Nanobody variants against the sporulation protein YabP

The site on YabP, a sporulation protein from Anaerofustis, poses a mixed chemical problem. Its strands offer backbone groups that can form hydrogen bonds, set among acidic, amide and hydrophobic side chains, with a phenylalanine-rich loop nearby. A binder has to cover the greasy surfaces while compensating the polar groups for the water it displaces.

The target sequence is: MDNKSVTDQRLELYNRGNLKINDCIDVHNFNDETVVLETSLGMLTINGEDLKIEKLNLEDGEIALNGNIYAINYDDDIDFMEKSSGFFSKIFK

The starting nanobody is: QLQLVESGGGLVQAGGSMRLSCAASRNIDDYEMGWHRQAPGKQRELVAKIILEYPYYADSVKGRFTISRDNTKNTVYLQMNSLKVEDTAVYYCAARNLITGESYWGQGTQVTVSS

Predicted starting complex, target first:
Amino acid sequence: MDNKSVTDQRLELYNRGNLKINDCIDVHNFNDETVVLETSLGMLTINGEDLKIEKLNLEDGEIALNGNIYAINYDDDIDFMEKSSGFFSKIFK
Amino acid sequence: QLQLVESGGGLVQAGGSMRLSCAASRNIDDYEMGWHRQAPGKQRELVAKIILEYPYYADSVKGRFTISRDNTKNTVYLQMNSLKVEDTAVYYCAARNLITGESYWGQGTQVTVSS
């Protein structure tokens, strides 16, 4: 069992311009239009424009994004390689 | 496309310090950079990584190792203090393009900590 509070995922979106997430395991992709995050509940894709990382603490699993946010989508096929610990980066690295 | 060359490894006594360097063949501004290690008979494990200016450390090295980057020199460093025999491994520099997701690995540098 992981000791991070993976069951307590929280997404806070303020005015479609600031998004805070407390369950960020890793950042897979980042540019000004798309951010792809690994979370304990699946891959999370954020689409927008002028996206910037305001704060990132992978030890605590916290990320804050600024920009214009258009969509937030979970991708349920995150487990195509493995699922047991969210150790996705270990496999392809 | 991106080449990574590690340097700075060698033999050191337990309790000592060592600094590893990783030279990248091009600009690393848009890359997550990291150090992994692999001891004989063990799986490769993350030691430290840095996304933009935000570092992350494995529990086994927290407080003893420091990752840093100098984007003007396309170079990443791993300062290793208070070295232990269990830190003995081949250390690999790794990079992941944050825009494309493509990953690159160096050839590795041996670190040997003697008691």

Everything said here about binding comes from computed structures and predicted outcomes, not from measurement. Residues are numbered sequentially along each chain, without an antibody numbering scheme. Every mutation is in the binder, and each variant is made from the running best and compared with it.

K49P replaces a CDR2 lysine that forms a salt bridge with target D26. By the model, the variant is less likely to bind, and the starting design remains the running best. No reliable pose emerges. Proline removes the positive charge and also constrains the backbone, so either effect could be responsible.

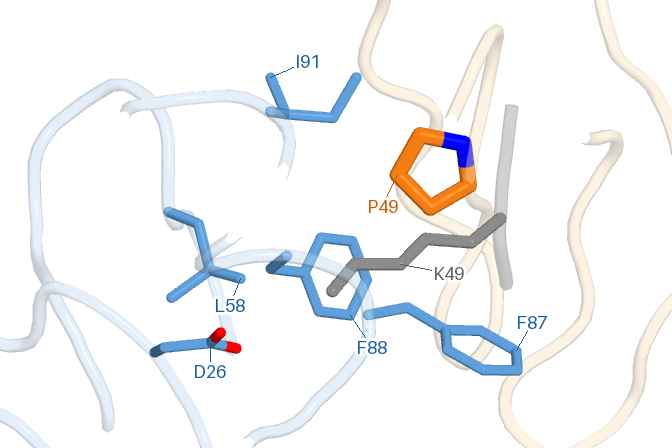
K49P is shown with target D26, L58, F87, F88 and I91, with the old side chain in gray, the new one in orange and target residues in blue. In every panel, a dashed line is a polar contact in that particular model; the text follows the consensus of the predictions, so the two can differ.

R96S shortens a CDR3 arginine that hydrogen bonds to the backbone of target V27 and H28 and rests against H28. The model finds this variant far less likely to bind, so R96 stays. The complex is no longer placed with confidence, plausibly because serine cannot reach the backbone groups that the long arginine engages.

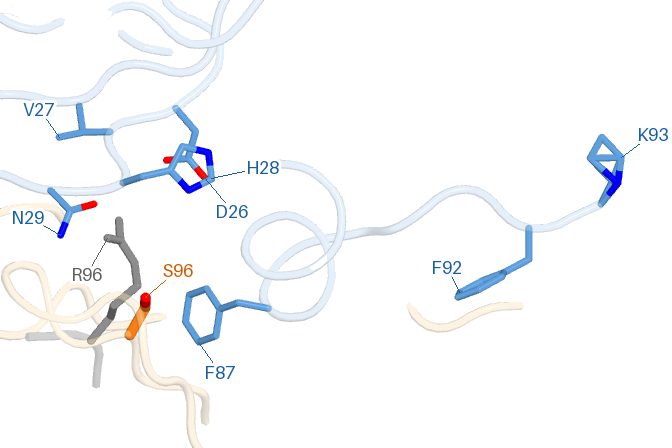
R96S is shown with nearby target residues, including V27, H28, N29 and F87.

L52V alters a CDR2 leucine lying against target I53. This variant is more likely to bind, by the model, and becomes the running best. The valine contacts target F30 instead, which suggests that a shorter, branched hydrophobic group fits this part of the surface more comfortably.

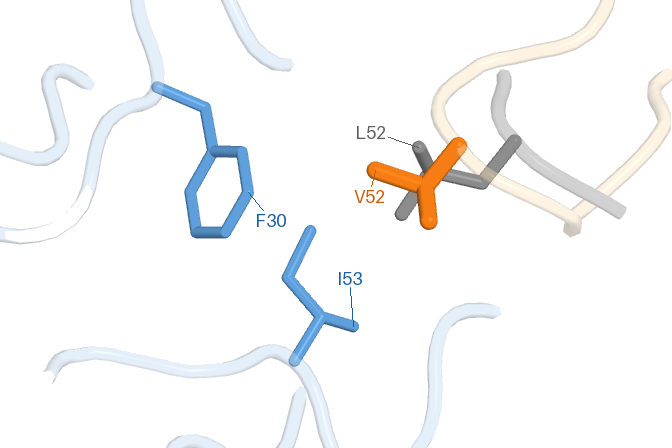
L52V is shown with target F30 and I53.

I99N puts an amide in place of a CDR3 isoleucine whose contact is a backbone hydrogen bond with target N29. Binding is predicted to be more likely, and the mutation is carried forward with L52V. The pose shifts, the backbone bond persists, and the asparagine adds a hydrogen bond to target N31. A polar side chain probably suits this amide-rich stretch better than a hydrocarbon does.

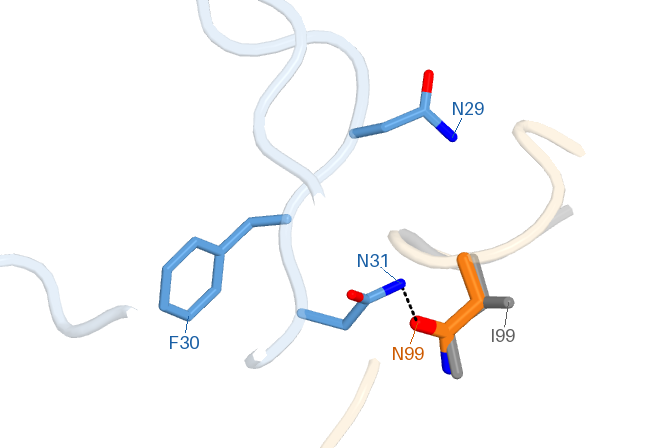
I99N is shown with target N29, F30 and N31.

R96Y exchanges the arginine bonded to the backbone of target V27 and H28 for an aromatic residue. The model rates the variant less likely to bind, and it is set aside. Tyrosine keeps the bond to H28 and touches target H28, F87 and F88, but loses the bond to V27. Ring packing apparently does not repay the loss of arginine's hydrogen bonding or charge.

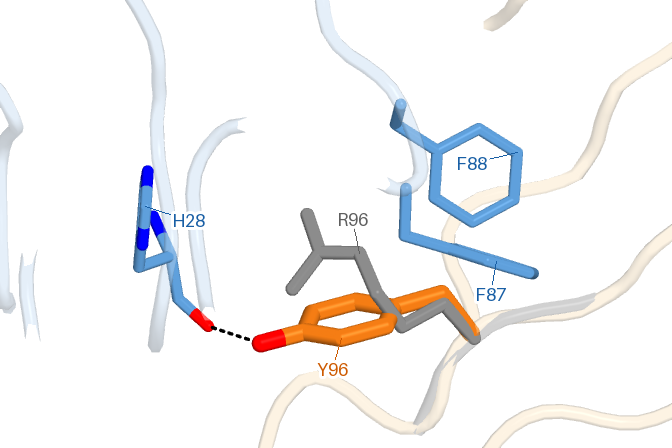
R96Y is shown with target H28, F87 and F88, with the old binder laid onto the new pose.

L98V trims a CDR3 leucine that leans on target F30 and uses its backbone to bond with target N29 and the F30 backbone. Binding becomes far less likely in the model, so leucine is retained. There is no dependable pose to inspect. Valine branches closer to the main chain and may disturb the local fit that allows the backbones to pair.

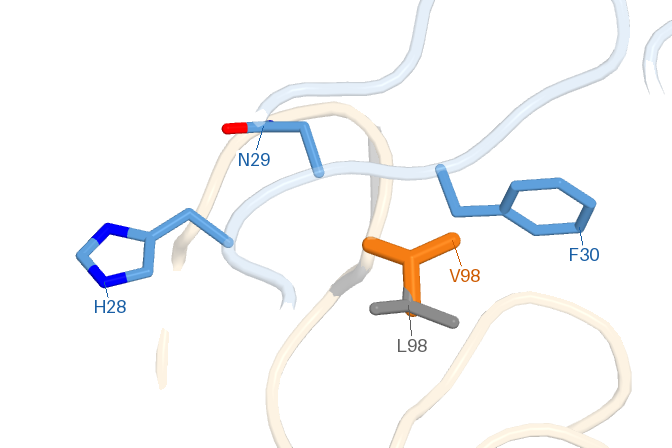
L98V is shown with target H28, N29 and F30, with the variant laid onto the earlier design's pose.

V52L restores leucine where valine touches target F30. By the model, the reversal is less likely to bind, and V52 stays. Leucine reaches both target F30 and I53, but the pose moves and binder L98 loses its packing against F30. The larger residue may gain its extra contact at the expense of the surrounding fit.

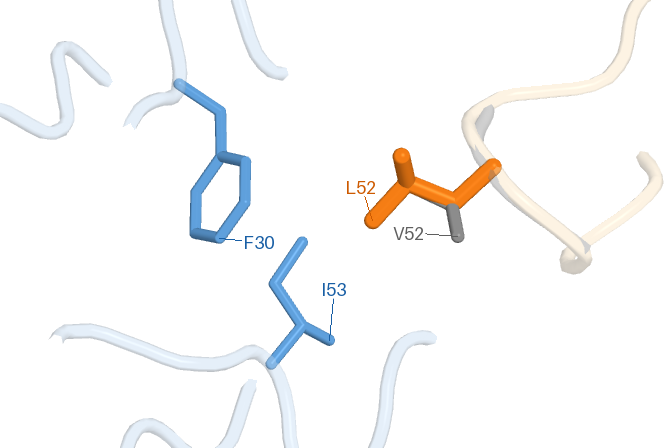
V52L is shown with target F30 and I53, with the old binder laid onto the new pose.

G101H adds a side chain to a CDR3 glycine that only grazes target N29. The model judges the variant more likely to bind, making L52V+I99N+G101H the running best. Histidine lies against target H28 and N29, hydrogen bonding to N29 and to the H28 backbone. In exchange, binder R96 stops packing against H28, and binder L98 loses its N29 bond and its packing with target F30. A ring that both covers surface and forms hydrogen bonds seems to outweigh those losses.

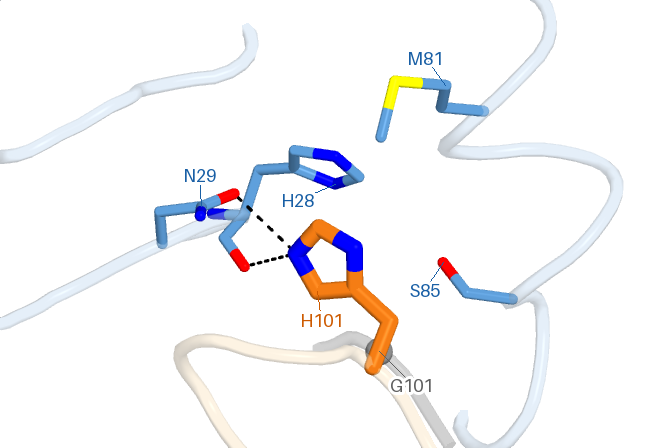
G101H is shown with target H28, N29, M81 and S85, with the old binder laid onto the new pose.

R96I replaces an arginine that now touches target F87 and F88 while still bonding to the V27 and H28 backbone. The variant is predicted to be less likely to bind and is dropped. Isoleucine holds no consistent contact with the target. In the shifted pose, binder H101 loses its bond to target N29, although binder L98 regains F30 packing and binder N99 a backbone bond to N29. These gains evidently fall short of replacing the arginine.

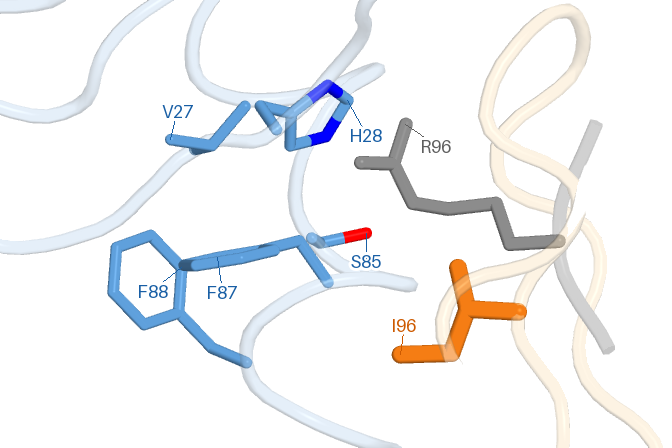
R96I is shown with target V27, H28, S85, F87 and F88.

Y104F removes the hydroxyl from a CDR3 tyrosine that brushes target F87. The modelled likelihood of binding is about the same, and the running best is unchanged. Phenylalanine makes no lasting target contact, while a shift in pose brings binder H36 against target F92 and binder L98 against target F30. The hydroxyl appears to contribute little.

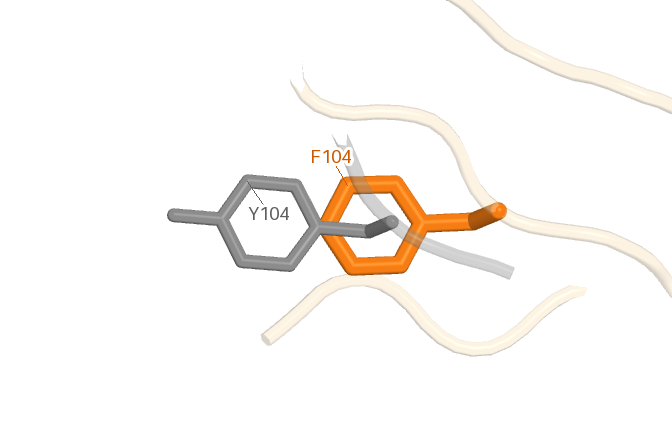
Y104F is shown with no target residue close enough to be drawn.

Y56A removes a CDR2 ring that lies against target L58, E59 and K90. By the model, this variant is about as likely to bind as the running best, which keeps Y56. Alanine touches target L58 and F92, and binder L46 picks up target F88 and I91. The new packing may compensate, or the ring may matter less than its contacts suggest.

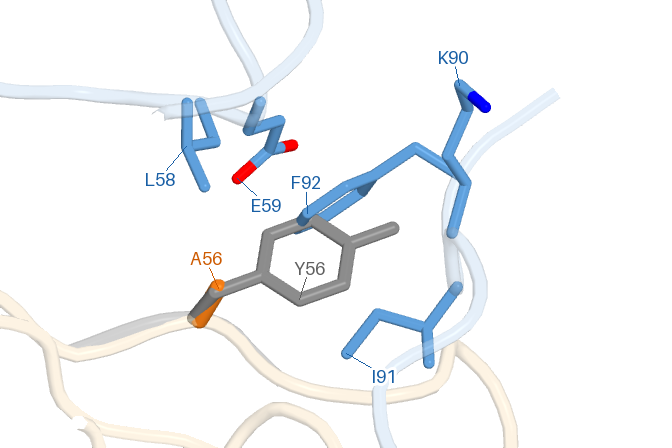
Y56A is shown with target L58, E59, K90, I91 and F92.

L98H changes the leucine whose remaining contact is a main-chain hydrogen bond with the backbone of target F30. The result is far less likely to bind, by the model, and is not kept. No trustworthy pose is found. Histidine could in principle make the same backbone bond, so the contacts do not explain this. Together with L98V, it suggests that leucine's shape helps hold CDR3 in position.

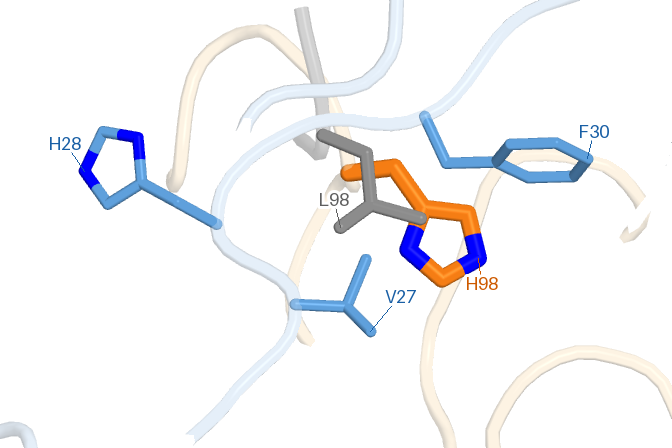
L98H is shown with target V27, H28 and F30.

I51F enlarges a CDR2 isoleucine nestled against target V27 and L56. The prediction makes binding far less likely, and I51 remains. The variant has no well-defined placement on the target. Since both residues are hydrophobic, the probable difficulty is fitting a broad, rigid ring into this space.

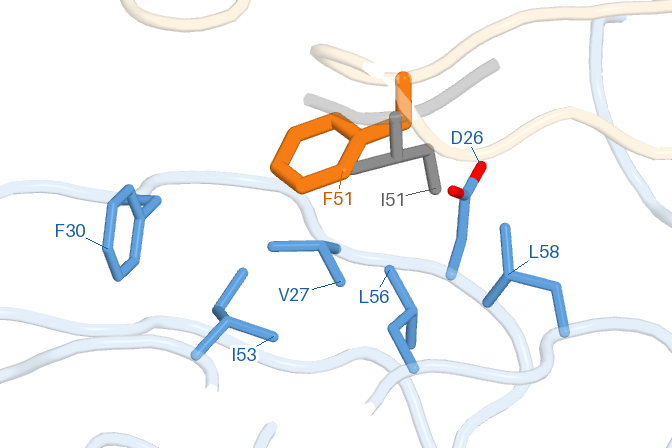
I51F is shown with nearby target residues, including V27, F30, I53 and L56.

E32I removes a CDR1 glutamate that touches target F88 and sits near the like charge of target D26. The model considers the variant far less likely to bind, so E32 is kept. No convincing pose results, and the contacts offer little explanation, since relieving repulsion would ordinarily help. Glutamate might instead organize the binder's own positively charged side chains, though that is conjecture.

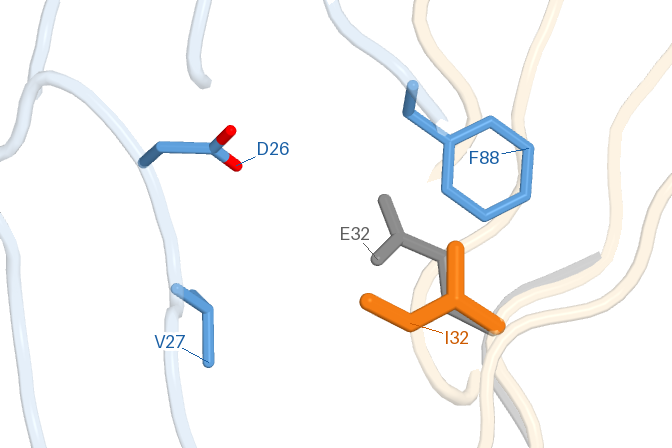
E32I is shown with target D26, V27 and F88, with the variant laid onto the earlier design's pose.

R96Y, now in the presence of binder H101, again replaces the arginine linking the target's V27 and H28 backbone with F87 and F88. Here the variant is far less likely to bind, by the model, and is discarded. Tyrosine retains only the H28 bond and F87 contact, while binder L46 gains target F88 and binder L98 gains F30 packing. The larger penalty suggests that a mutation's cost depends on its neighbours.

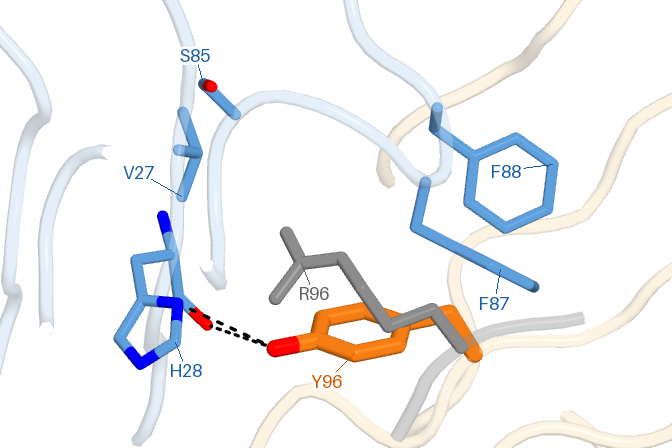
R96Y is shown with target V27, H28, S85, F87 and F88.

Y57H changes a CDR2 tyrosine that has no persistent contact with the target. The predicted chance of binding hardly moves, and the running best stands. Histidine also stays clear of the target, although the pose shifts and binder L98 meets the side of target F30. This fits a position outside the working interface.

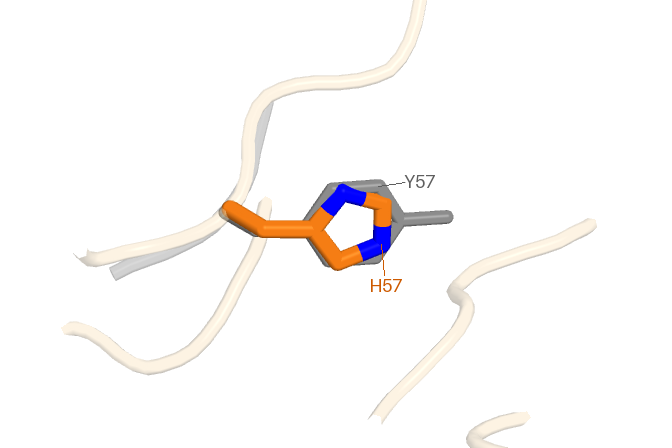
Y57H is shown with no target residue near enough to be drawn.

R96W puts an indole where arginine bonds to the target's V27 and H28 backbone and touches F87 and F88. Binding is less likely, according to the model, and arginine stays. Tryptophan rests on target H28 and F88, and binder L98 regains F30 packing, but the arginine's backbone bonds are gone. Bulk seems a poor substitute for them.

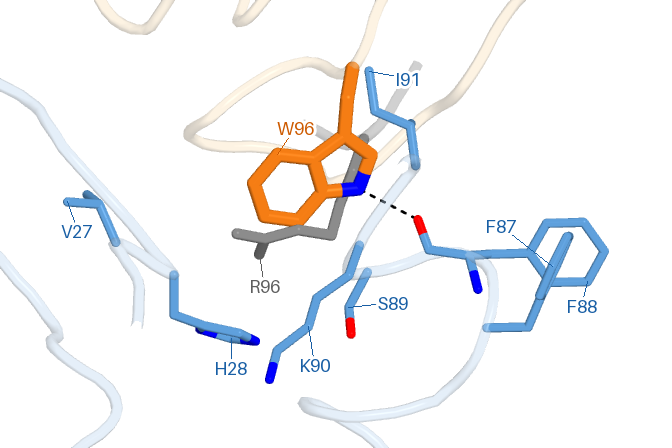
R96W is shown with nearby target residues, including V27, H28, F87 and F88.

R96F swaps the same arginine, with its backbone bonds and aromatic neighbours, for a wholly nonpolar ring. By the model, this variant is far less likely to bind and is not adopted. Phenylalanine touches only target F87. Every replacement at this position lacks a demonstrable bond to target V27, a plausible shared cause, although the contacts do not explain the differing sizes of the penalties.

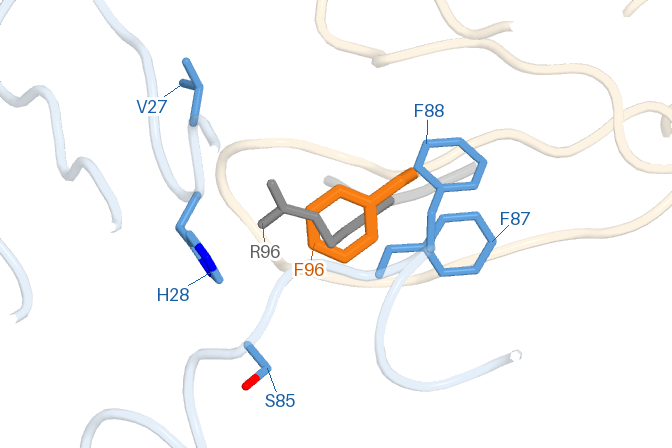
R96F is shown with target V27, H28, S85, F87 and F88.

The best design overall is L52V+I99N+G101H. It has a confidently predicted interface and is far more likely to bind than the starting nanobody, by the model.

Its sequence is: QLQLVESGGGLVQAGGSMRLSCAASRNIDDYEMGWHRQAPGKQRELVAKIIVEYPYYADSVKGRFTISRDNTKNTVYLQMNSLKVEDTAVYYCAARNLNTHESYWGQGTQVTVSS

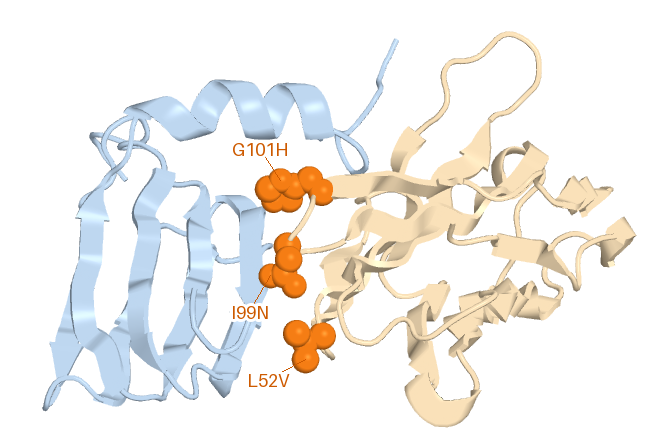
The whole final complex is shown with the target in pale blue, the binder in pale orange and the side chains that differ from the start as orange spheres.

The predictions favor a binder whose CDR3 satisfies the hydrogen bonding groups along the target strand from V27 to N31. Binder position 96 calls for arginine, which reaches that backbone while lying against target F87 and F88. Leucine is preferred at 98, where the main chain pairs with target F30. Asparagine at 99 meets target N31, and histidine at 101 engages target H28 and N29.

In CDR2, the predictions favor compact hydrophobic residues, with I51 against target V27 and L56 and V52 against target F30, along with K49 opposite target D26. Binder E32 is worth keeping despite its nearby like charge. Binder Y54 bonds to the backbone of target I53 and E54, K62 pairs with target E59, and A94, S103 and W105 touch target F87, but no variant tests these. Positions 56, 57 and 104 tolerate the mutations tried. The changes to avoid, by the model, are replacing R96 or L98, adding bulk at 51 or 52, and introducing proline at 49 or isoleucine at 32.